# Sequence variation in a nanobody against an ABM domain-containing protein from Desulfosarcina

## The starting design and its pose

The target is an ABM domain-containing protein from Desulfosarcina. The binder is a nanobody of 117 residues. Both chains are numbered sequentially from their first residue, not by an antibody scheme.

Target: MITILFSVRVVDGKVEAFHEFAEQATPLSRADDGCLGYVFHQQKDDPRNFVLREQWRDKEALAEHIKHLIAVFGPPKPGEQLPASMTALCESFDLKFYNVIGD

Starting design: EVQLVESGGGLVQPGGSLRLSCAASGGDSDYISMGWFRQAPGKEREFVAAINLFVELPAYADSVKGRFTISADNSKNTAYLQMNSLKPEDTAVYYCAKSSSNGSRDWGQGTLVTVSS

Co-folded model of the target and the binder:
């Protein structure tokens, strides 16, 4: 099982666009085979800050999900890993992998 | 501090092959990709190929698709670029790069590839 926290600070003036991206990405990601969880969160006190928590069965499921995101939202910039349409909304972002504590 | 050591460059005739290696040591483990960029004299550095280290997904510039293959051996912290059907236009200094999840990059020193008769 793979757990990812993807933290984003959205460009000033792009919060609504990112919220719309999150609303579109959520159902399609949850429908991907091997998705065990996919939930965006927006910080209550600073609406420009978002966190996505996602969980995948294995690396193969995650790879197919990444291909699906690219097919729907377009390719990354050359040498980058995330769709350019999404990263253009971000002032900064960070993606980290986590081990589960417990089950 | 990350250290990236490229090897495998050299002189080759058109139609020939070379295999580049990039070995990484040190630094944080937050990198999500390794790849190559190249710079010919008088030109800007351009993307060649990269591979996502976790899911092993490759990406290629259009000019090298079908001729170049990127791979990784995570047990050795090493990426490889197999370059086949080389053309004079592929002549450049090839720079290994590692990229973090936030888009920052670390660069190797470069290895010269010359494709000439």
């Amino acid at each position: 099982m793979i757990t990812i926290l993807f933290s984003v600070r959205v460009v000033d003036g792009k919060v609504e666009a990112f919220h719309e991206f999150a609303e579109q990405a959520t159902p399609l990601s949850r429908a991907d085979d091997g998705c065990l969880g996919y939930v965006f969160h927006q910080q209550k006190d600073d609406p420009r800050n978002f966190v996505l928590r996602e969980q995948w069965r294995d690396k193969e499921a995650l790879a197919e999900h990444i291909k699906h995101l690219i097919a729907v939202f377009g390719p990354p910039k050359p040498g980058e890993q995330l769709p350019a349409s999404m990263t253009a909304l971000c002032e900064s972002f960070d993606l980290k992998f986590y081990n589960v504590i417990g089950d | 501090e990350v250290q990236l050591v490229e090897s495998g460059g050299g002189l080759v005739q058109p139609g020939g092959s070379l295999r580049l290696s990039c070995a990484a040591s040190g630094g944080d483990s937050d990198y999500i990709s390794m790849g190559w960029f190249r710079q010919a004299p008088g030109k800007e550095r351009e993307f060649v190929a990269a591979i996502n280290l976790f899911v092993e997904l490759p990406a290629y510039a259009d000019s090298v698709k079908g001729r170049f293959t990127i791979s990784a051996d995570n047990s050795k912290n090493t990426a490889y670029l197999q370059m086949n059907s080389l053309k004079p236009e592929d002549t450049a200094v090839y720079y290994c790069a590692k990229s973090s999840s936030n888009g920052s990059r670390d660069w190797g020193q470069g290895t010269l590839v010359t494709v000439s008769s």

Both the structures and the outcomes below are computed, read from how a structure prediction model scores each interface; nothing here is measured.

The nanobody sits on three neighboring parts of the target: a helix (Lys59, Leu62, Ala63, Ile66, Lys67), a loop (Pro78 to Leu82) and a strand (Phe93 to Phe97). In CDR1, Asp30 forms a salt bridge with the target's Lys96, while Ile32 and Ser33 rest against its Gln81. CDR2 covers the helix. Phe54 reaches the target's Ile2, Lys59, Leu62 and Phe97, Val55 sits on Leu62, Ala63 and Ile66, Glu56 pairs with Lys59, and Leu57 lies over Ile66 and Lys67. Asn52 hydrogen-bonds to the target's Gln81. In CDR3, Ser101 hydrogen-bonds to Asp94 and to the backbone of Leu95. The framework residue Phe47 covers Pro78 and Gly79.

Each design below is compared with the template, the best design found up to that point.

## Phe54Pro and Arg105Trp

This design replaces Phe54 in CDR2, which touches the target's Ile2, Lys59, Leu62 and Phe97, and Arg105 in CDR3, which only grazes Pro78, Gly79 and Glu80. It is far inferior to the template by the score, and the template stands. The model settles on no reliable binding arrangement, so there are no new contacts to read. Proline is smaller than phenylalanine and has no aromatic ring, which may cost contact with the helix and strand, but the two substitutions cannot be separated.

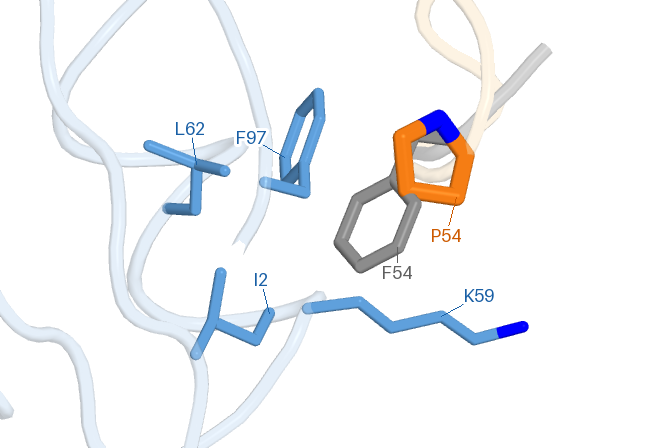
Close-up of Phe54Pro, with the old side chain in gray, the new one in orange and the target's Ile2, Lys59, Leu62 and Phe97 in blue. Each close-up shows one of several predicted models, with close polar atoms joined by dashes; the text goes by what most predictions agree on, which may be fewer bonds.

## Ser101Gly

Ser101 in CDR3 uses its side chain to hydrogen-bond to the target's Asp94 and to the backbone of Leu95. Glycine removes that side chain. The design is predicted to bind more tightly than the template and replaces it, so Gly101 is carried forward. The side-chain bonds are gone, but a hydrogen bond now runs between the backbones of Gly101 and the target's Leu95. Having no side chain probably lets the two backbones come together.

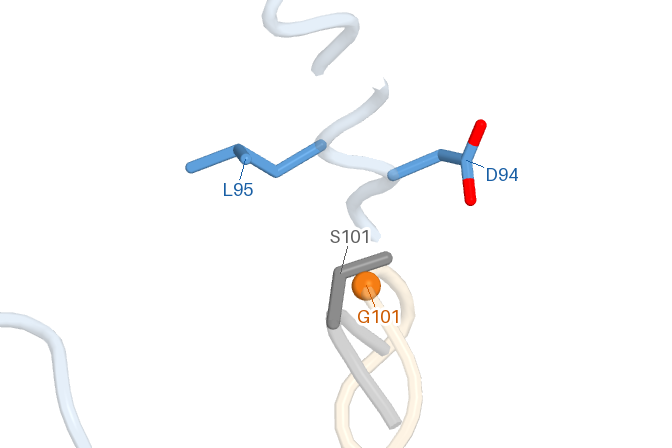
Close-up of Ser101Gly beside the target's Asp94 and Leu95.

## Ser99Trp

Ser99, also in CDR3, makes only marginal contact with the target's Gly79. The substitution puts a large aromatic side chain there. Computed binding goes down, and the template is kept. Trp99 does cover Gly79 and hydrogen-bonds to its backbone, and Ile32 gains contact with the target's Phe97. However, Arg105 loses its own hydrogen bond to the backbone of Gly79. The bulky ring may be crowding out the arginine, a poor exchange by this prediction.

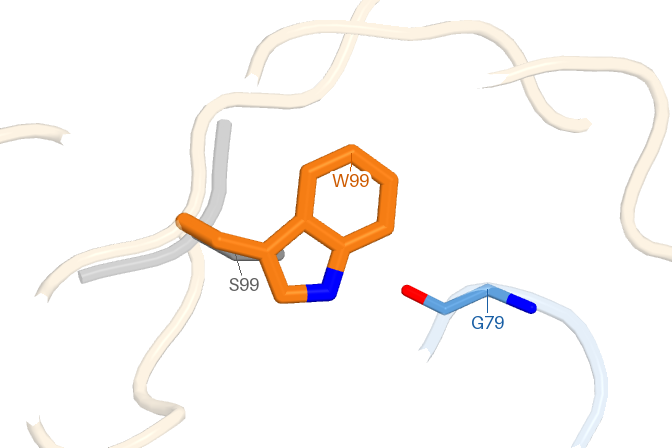
Close-up of Ser99Trp beside the target's Gly79.

## Phe54Ile, Glu56Asp and Arg105Leu

In the current template, Phe54 rests on the target's Phe97, Glu56 forms a salt bridge with Lys59, and Arg105 hydrogen-bonds to the backbone of Gly79. All three are replaced together. The design is a much poorer predicted binder, and the template is unchanged. Ile54 still touches Phe97 and Asp56 still pairs with Lys59, but Leu105 makes no lasting contact. Leucine cannot replace the arginine's hydrogen bond, which is a plausible part of the loss, though this design does not isolate it.

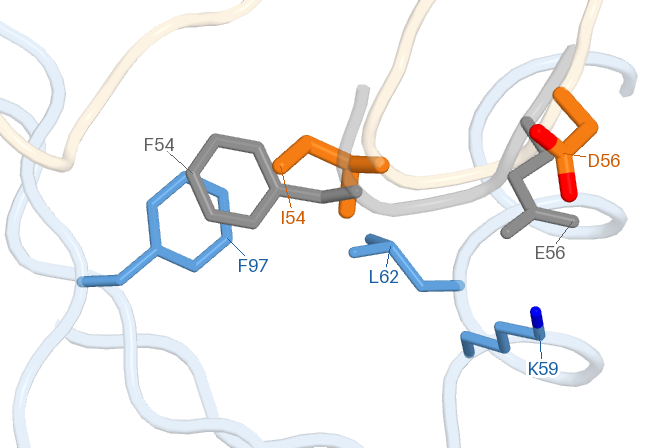
Close-up of Phe54Ile and Glu56Asp beside the target's Lys59, Leu62 and Phe97.

## Asp30Pro, Ile32Lys and Arg105Phe

Asp30 pairs with the target's Lys96 but also lies close to Asp94, which carries the same charge. Ile32 rests on Gln81, and Arg105 hydrogen-bonds to the backbone of Gly79. With all three replaced, the design is predicted to bind far more weakly, and the template stays. Pro30 now touches the target's Ile4 and Phe97, Phe105 covers Gly79 and Glu80, and Lys32 only skims Gln81. Tyr31, Ser33 and Asn52 also gain contacts. Against these gains, the backbone pairing between Gly101 and the target's Leu95 disappears, which may matter more. No single substitution can be blamed.

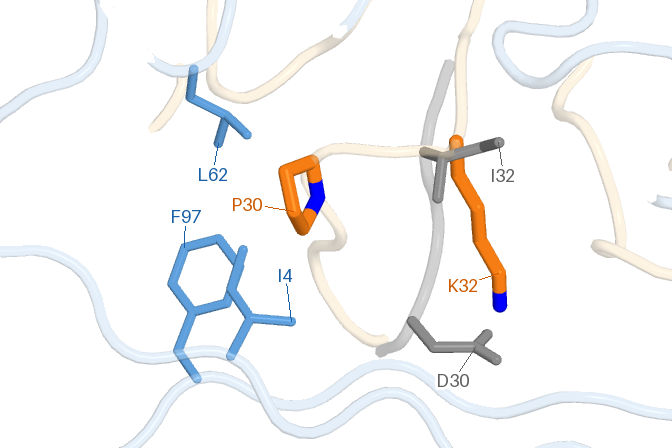
Close-up of Asp30Pro and Ile32Lys, with the old binder laid onto the new pose and the target's Ile4, Leu62 and Phe97 drawn.

## Val55Gln and Ser99Thr

Val55 lies against the target's helix at Lys59, Leu62, Ala63 and Ile66, while Ser99 has only slight contact with Gly79. The paired substitution is computed to be strongly unfavorable, and the template remains. Gln55 keeps Leu62 and Ala63 only, Leu57 loses its contact with Ile66, and Thr99 has no stable partner. Glutamine is longer and more polar than valine, so it probably suits this largely hydrophobic surface less well, although Ser99Thr came with it.

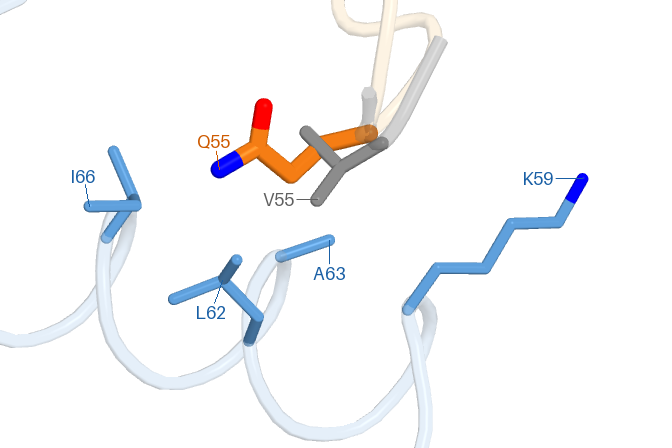
Close-up of Val55Gln beside the target's Lys59, Leu62, Ala63 and Ile66.

## Ile32Leu and Glu56Asp

Ile32 rests on the target's Gln81, and Glu56 forms a salt bridge with Lys59. Both replacements are conservative: one hydrophobic side chain for another, and one acid for another. Computed binding is essentially unchanged, so the template is not replaced. Leu32 still lies on Gln81 and Asp56 still pairs with Lys59. Keeping the hydrophobic character and the negative charge is probably why so little moves.

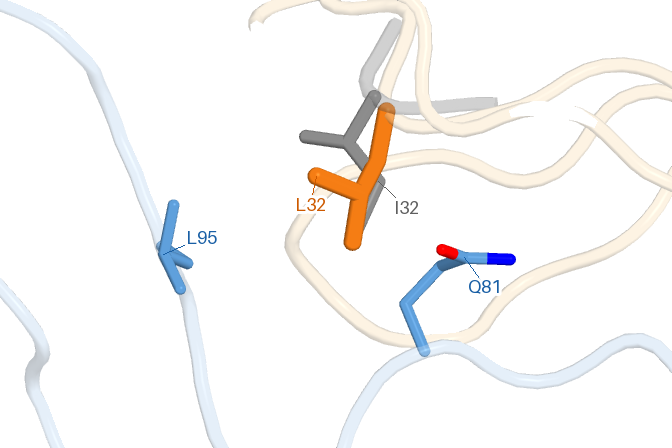
Close-up of Ile32Leu beside the target's Gln81 and Leu95.

## Asp30Asn, Phe54Tyr and Val55Thr

Asp30 pairs with the target's Lys96 but sits near the like-charged Asp94. Phe54 touches Phe97, and Val55 touches Lys59, Leu62, Ala63 and Ile66. The triple substitution is superior to the template by the score, and Asn30, Tyr54 and Thr55 are all carried forward. Asn30 lies on Lys96 and its side chain hydrogen-bonds to the backbone of Leu95. Tyr54 keeps Phe97, while Thr55 keeps only Leu62 and Ala63. Leu57 gains Ala63, and Asn102 gains Asp94. Removing a negative charge from beside Asp94 is a likely benefit, but the three contributions cannot be told apart.

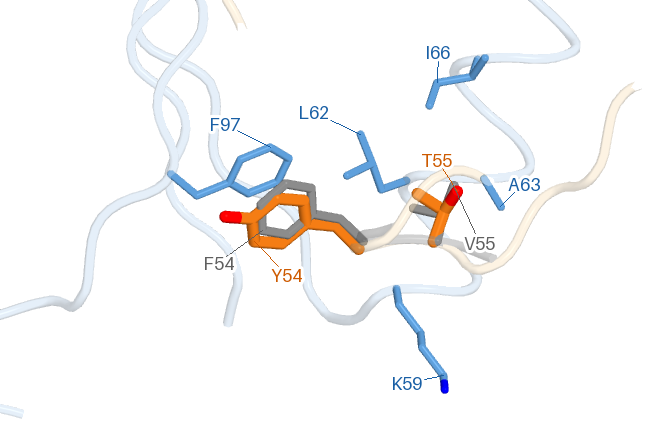
Close-up of Val55Thr and Phe54Tyr beside the target's Lys59, Leu62, Ala63, Ile66 and Phe97.

## Tyr54Arg

Tyr54 now rests on the target's Phe97, and this design puts a positively charged side chain in its place. It is a far poorer predicted binder, so Tyr54 is retained. The whole pose shifts. Arg54 forms a salt bridge with the target's Glu20, leaving Phe97 behind, and Ile32 loses Gln81. A charged side chain is probably a poor partner for the aromatic Phe97, and the new salt bridge does not make up for it in the prediction.

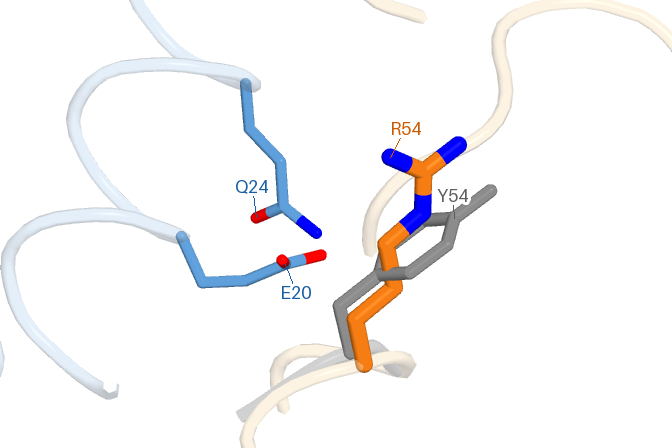
Close-up of Tyr54Arg, with the old binder laid onto the new pose and the target's Glu20 and Gln24 drawn.

## Tyr54Thr and Gly101Arg

Tyr54 contacts the target's Phe97, and Gly101 pairs backbone to backbone with Leu95. One substitution shrinks the first side chain; the other adds a long, charged one at the second position. The design is far inferior by the score, and the template holds. The model again finds no dependable arrangement, so no new contacts can be described. Arginine's bulk may keep the Gly101 backbone from approaching Leu95, but the effect of Tyr54Thr is not separated from it.

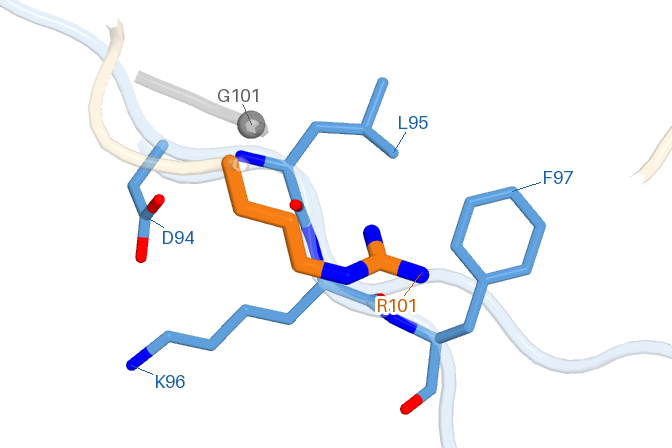
Close-up of Gly101Arg, with the variant laid onto the earlier design's pose and the target's Asp94, Leu95, Lys96 and Phe97 drawn.

## Tyr54Ile

The same Tyr54, in contact with the target's Phe97, is here replaced on its own by an aliphatic residue. The score barely distinguishes this design from the template, which therefore stays. Ile54 still lies against Phe97. A hydrophobic side chain of reasonable size seems to be enough here, with or without an aromatic ring.

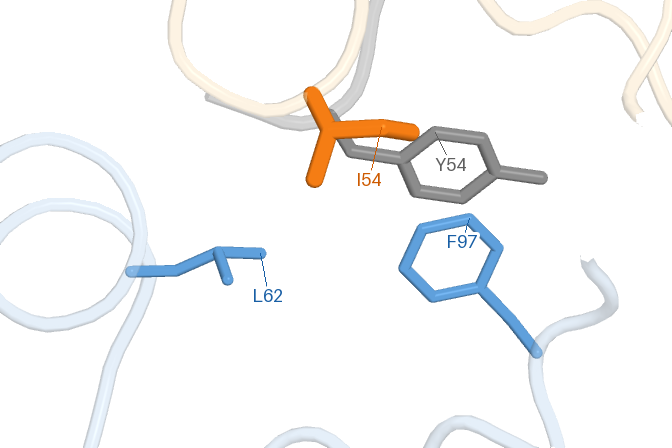
Close-up of Tyr54Ile beside the target's Leu62 and Phe97.

## Arg105Leu

Arg105 hydrogen-bonds through its side chain to the backbone of the target's Gly79. This design changes that residue alone. It is predicted to bind more weakly than the template, and Arg105 is kept. Leu105 finds no stable partner on the target, and Asn102 loses its contact with Asp94. The simplest reading is that leucine has no polar group with which to replace the lost hydrogen bond.

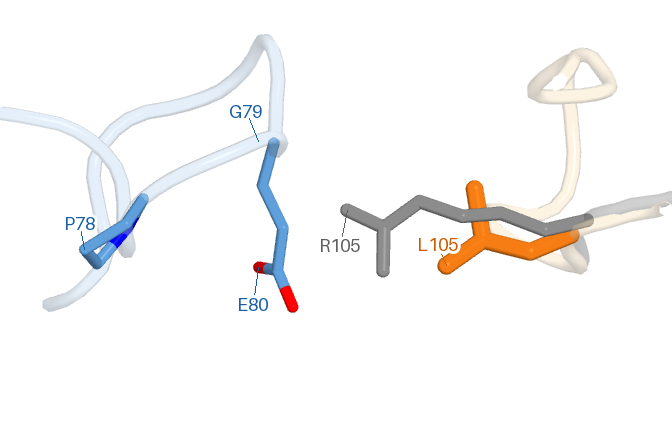
Close-up of Arg105Leu beside the target's Pro78, Gly79 and Glu80.

## Ser33Tyr and Glu56Asp

Ser33 in CDR1 makes a small contact with the target's Gln81, and Glu56 pairs with Lys59. Tyrosine adds size and an aromatic ring at the first position, while aspartate keeps the charge at the second. Computed binding goes up, and Tyr33 and Asp56 both enter the template. Tyr33 covers Glu80 and Gln81 and hydrogen-bonds to the backbone of Gln81. Phe37 now reaches Pro78, Ala50 reaches Gly79, and Asn52 lies on Gln81. Ile32 loses Gln81, and Arg105 loses its bond to Gly79. Since Asp56 merely preserves the salt bridge, the larger Tyr33 is the likelier source of the gain, though it was not tested alone.

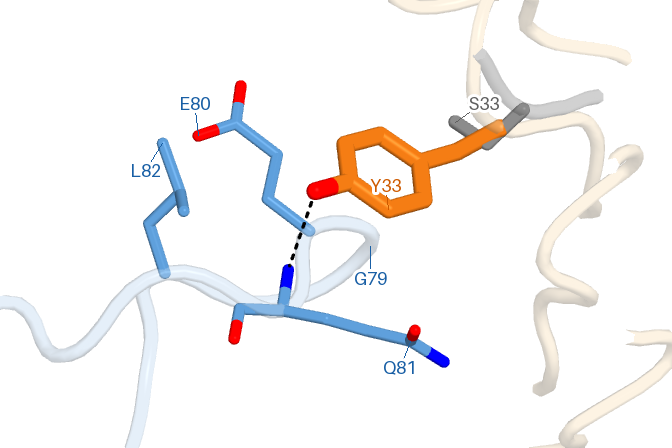
Close-up of Ser33Tyr beside the target's Gly79, Glu80, Gln81 and Leu82.

## Tyr33Ser and Thr55Val

Tyr33 covers the target's Glu80 and Gln81 and bonds to the Gln81 backbone; Thr55 touches Leu62 and Ala63. Both return to their starting residues. The design is inferior to the template by the score, so Tyr33 and Thr55 stay. Val55 regains Lys59 and Ile66, but Ser33 keeps only Gln81. Asn30 loses its bond to the Leu95 backbone, Phe37 loses Pro78, and Ala50 loses Gly79. The smaller serine probably gives up more at the loop than valine recovers on the helix.

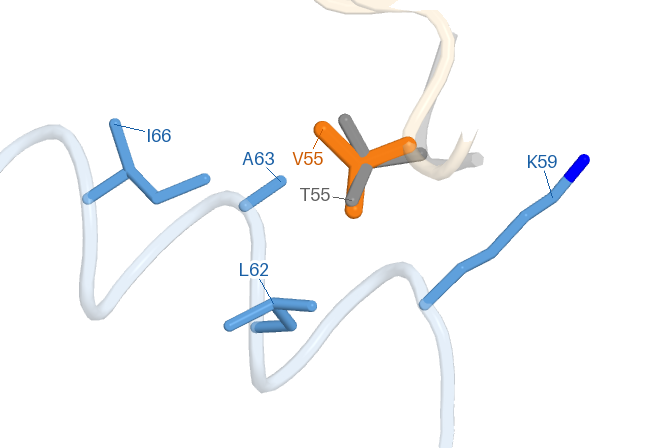
Close-up of Thr55Val beside the target's Lys59, Leu62, Ala63 and Ile66.

## Gly101Ile

Gly101 pairs backbone to backbone with the target's Leu95, and here it alone gains a branched hydrophobic side chain. The substitution is computed to be unfavorable, and glycine is retained. Ile101 contacts the target's Leu82, Phe93, Asp94 and Leu95, and Asn102 reaches Phe93. In return, the backbone pairing is lost, Asn30 gives up both Leu95 and Lys96, and Phe37 leaves Pro78. The added bulk probably holds the loop off the strand, so more side-chain contact does not mean a better prediction.

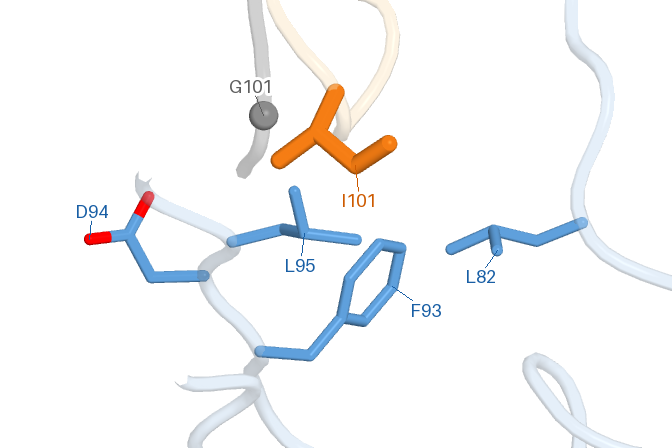
Close-up of Gly101Ile beside the target's Leu82, Phe93, Asp94 and Leu95.

## Tyr33Ser and Tyr54Phe

Tyr33 holds the target's Glu80 and Gln81, and Tyr54 rests on Phe97. This design shortens the first and removes only a hydroxyl from the second. It is a poorer predicted binder than the template, which is kept. Phe54 still covers Phe97, whereas Ser33 touches only Gln81. Ile32 regains Gln81 and Arg105 regains the Gly79 backbone, but the contacts of Phe37, Ala50 and Asn52 with Pro78, Gly79 and Gln81 are lost. The loss of tyrosine's bulk at position 33 is the likelier cause, though the pair is not separated.

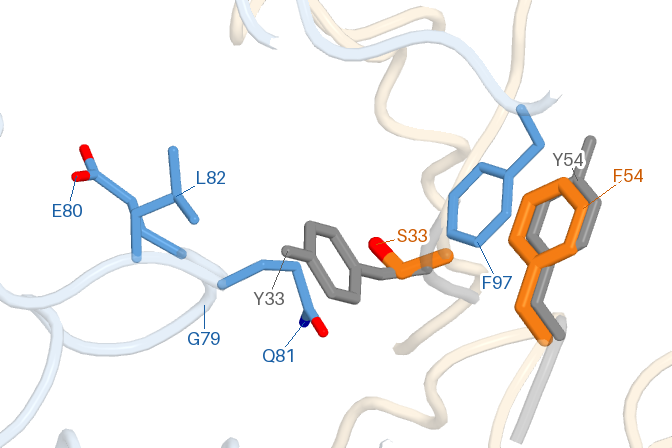
Close-up of Tyr33Ser and Tyr54Phe beside the target's Gly79, Glu80, Gln81, Leu82 and Phe97.

## Tyr54Phe and Gly103Asp

Tyr54 rests on the target's Phe97, and Gly103 in CDR3 lies at the edge of contact with Glu80 and Phe93. The second substitution introduces a negative charge. The design is predicted to bind far more weakly, and the template does not change. Phe54 keeps Phe97. Asp103 forms a salt bridge with the target's Lys77 but sits near the like-charged Glu80. Asn30 trades the Leu95 backbone for Asp94, Ile32 trades Phe97 for Leu95, and Phe37 loses Pro78. Repulsion from Glu80 is a reasonable suspect, not a proven one.

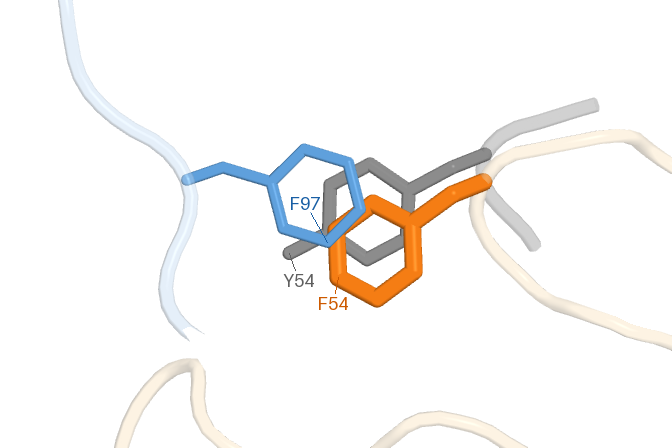
Close-up of Tyr54Phe beside the target's Phe97.

## Ile32Gly and Leu57Tyr

Ile32 lies on the target's Phe97. Leu57 covers Ala63, Ile66, Lys67 and Gln81, and its backbone hydrogen-bonds to Gln81. Both are replaced at once. The result is far inferior by the score, and both original residues stay. Gly32 has no steady partner, and Tyr57 keeps only Lys67. Tyr33 loses its bond to the Gln81 backbone, while Phe37 and Ala50 lose Pro78 and Gly79. Removing one hydrophobic side chain and enlarging another probably disrupts the fit, in shares that cannot be assigned.

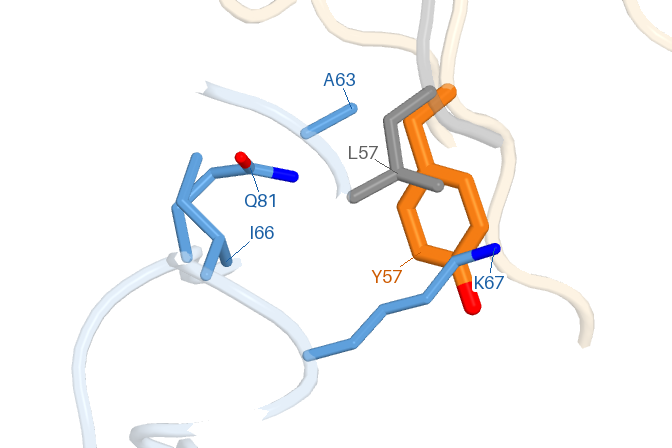
Close-up of Leu57Tyr beside the target's Ala63, Ile66, Lys67 and Gln81.

## Tyr33Ser, Thr55Val and Ser100Arg

Tyr33 holds the target's Glu80 and Gln81, Thr55 touches Leu62 and Ala63, and Ser100 in CDR3 has no steady contact. Computed binding goes down when all three change, and the template is retained. Ser33 keeps only Gln81, Val55 adds Lys59, and Arg100 finds no partner. Ile32, Asn102 and Arg105 pick up contacts with Gln81, Asp94 and the Gly79 backbone, but Phe37, Ala50 and Asn52 lose theirs at the loop. The loss of the large Tyr33 side chain again offers the most plausible explanation.

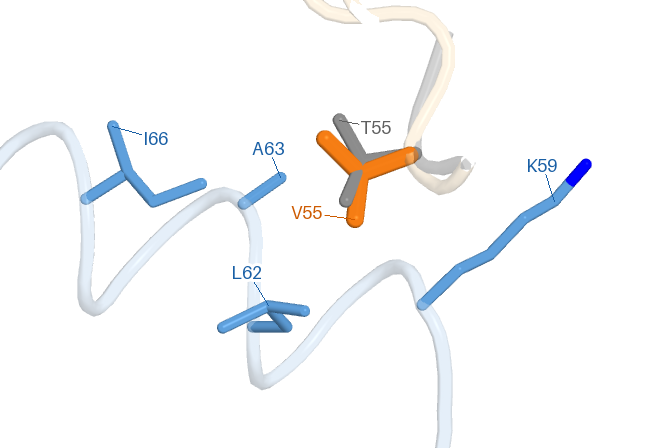
Close-up of Thr55Val beside the target's Lys59, Leu62, Ala63 and Ile66.

## The best design

The best design is the one that introduced Tyr33 and Asp56. Relative to the start it carries Asp30Asn, Ser33Tyr, Phe54Tyr, Val55Thr, Glu56Asp and Ser101Gly. It is far superior to the starting design by the score, and its modelled interface is confident. In this pose Arg105 forms a salt bridge with the target's Glu80 and hydrogen-bonds to the backbone of Pro78.

Final design: EVQLVESGGGLVQPGGSLRLSCAASGGDSNYIYMGWFRQAPGKEREFVAAINLYTDLPAYADSVKGRFTISADNSKNTAYLQMNSLKPEDTAVYYCAKSSGNGSRDWGQGTLVTVSS

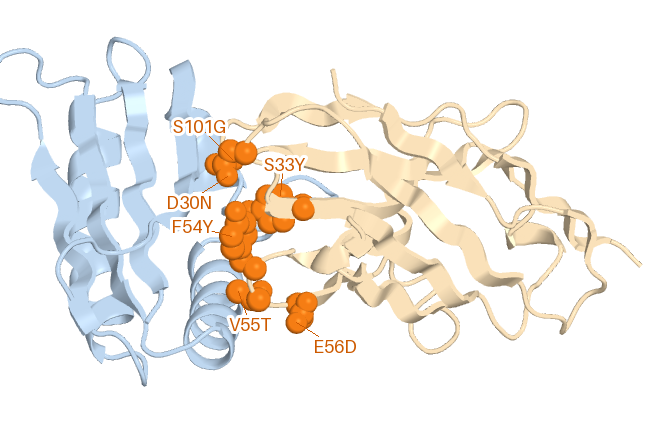
The whole final complex, with the target in pale blue, the binder in pale orange and the side chains that differ from the start as orange spheres.

## What this target wants from a binder

The predictions favor a binder that meets the strand through its backbone. Position 101 gives the clearest lesson: glycine is favored over serine and over isoleucine, each in a direct comparison. Nearby, Asn30 suits the strand without placing a negative charge beside Asp94, although its benefit was never isolated.

At the loop, the predictions favor a large aromatic residue at position 33. Every design that returned it to serine scored worse, always alongside another substitution. Arg105 is worth keeping, since leucine alone weakens the prediction. Trp99 is also unfavorable alone, and an acid at position 103 is suspect near Glu80.

Over Phe97, position 54 calls for a hydrophobic or aromatic side chain. Tyrosine and isoleucine score alike, while arginine is strongly disfavored. On the helix, position 55 appears to prefer something small, with the choice between threonine and valine unresolved, and position 56 needs an acid to pair with Lys59. Leucine at 57 and a hydrophobic residue at 32 look advisable, though their replacements were tested only in combination.

Above all, the predictions caution against counting contacts: several substitutions gain new ones and still score worse when they disturb the backbone pairing or the fit against the loop.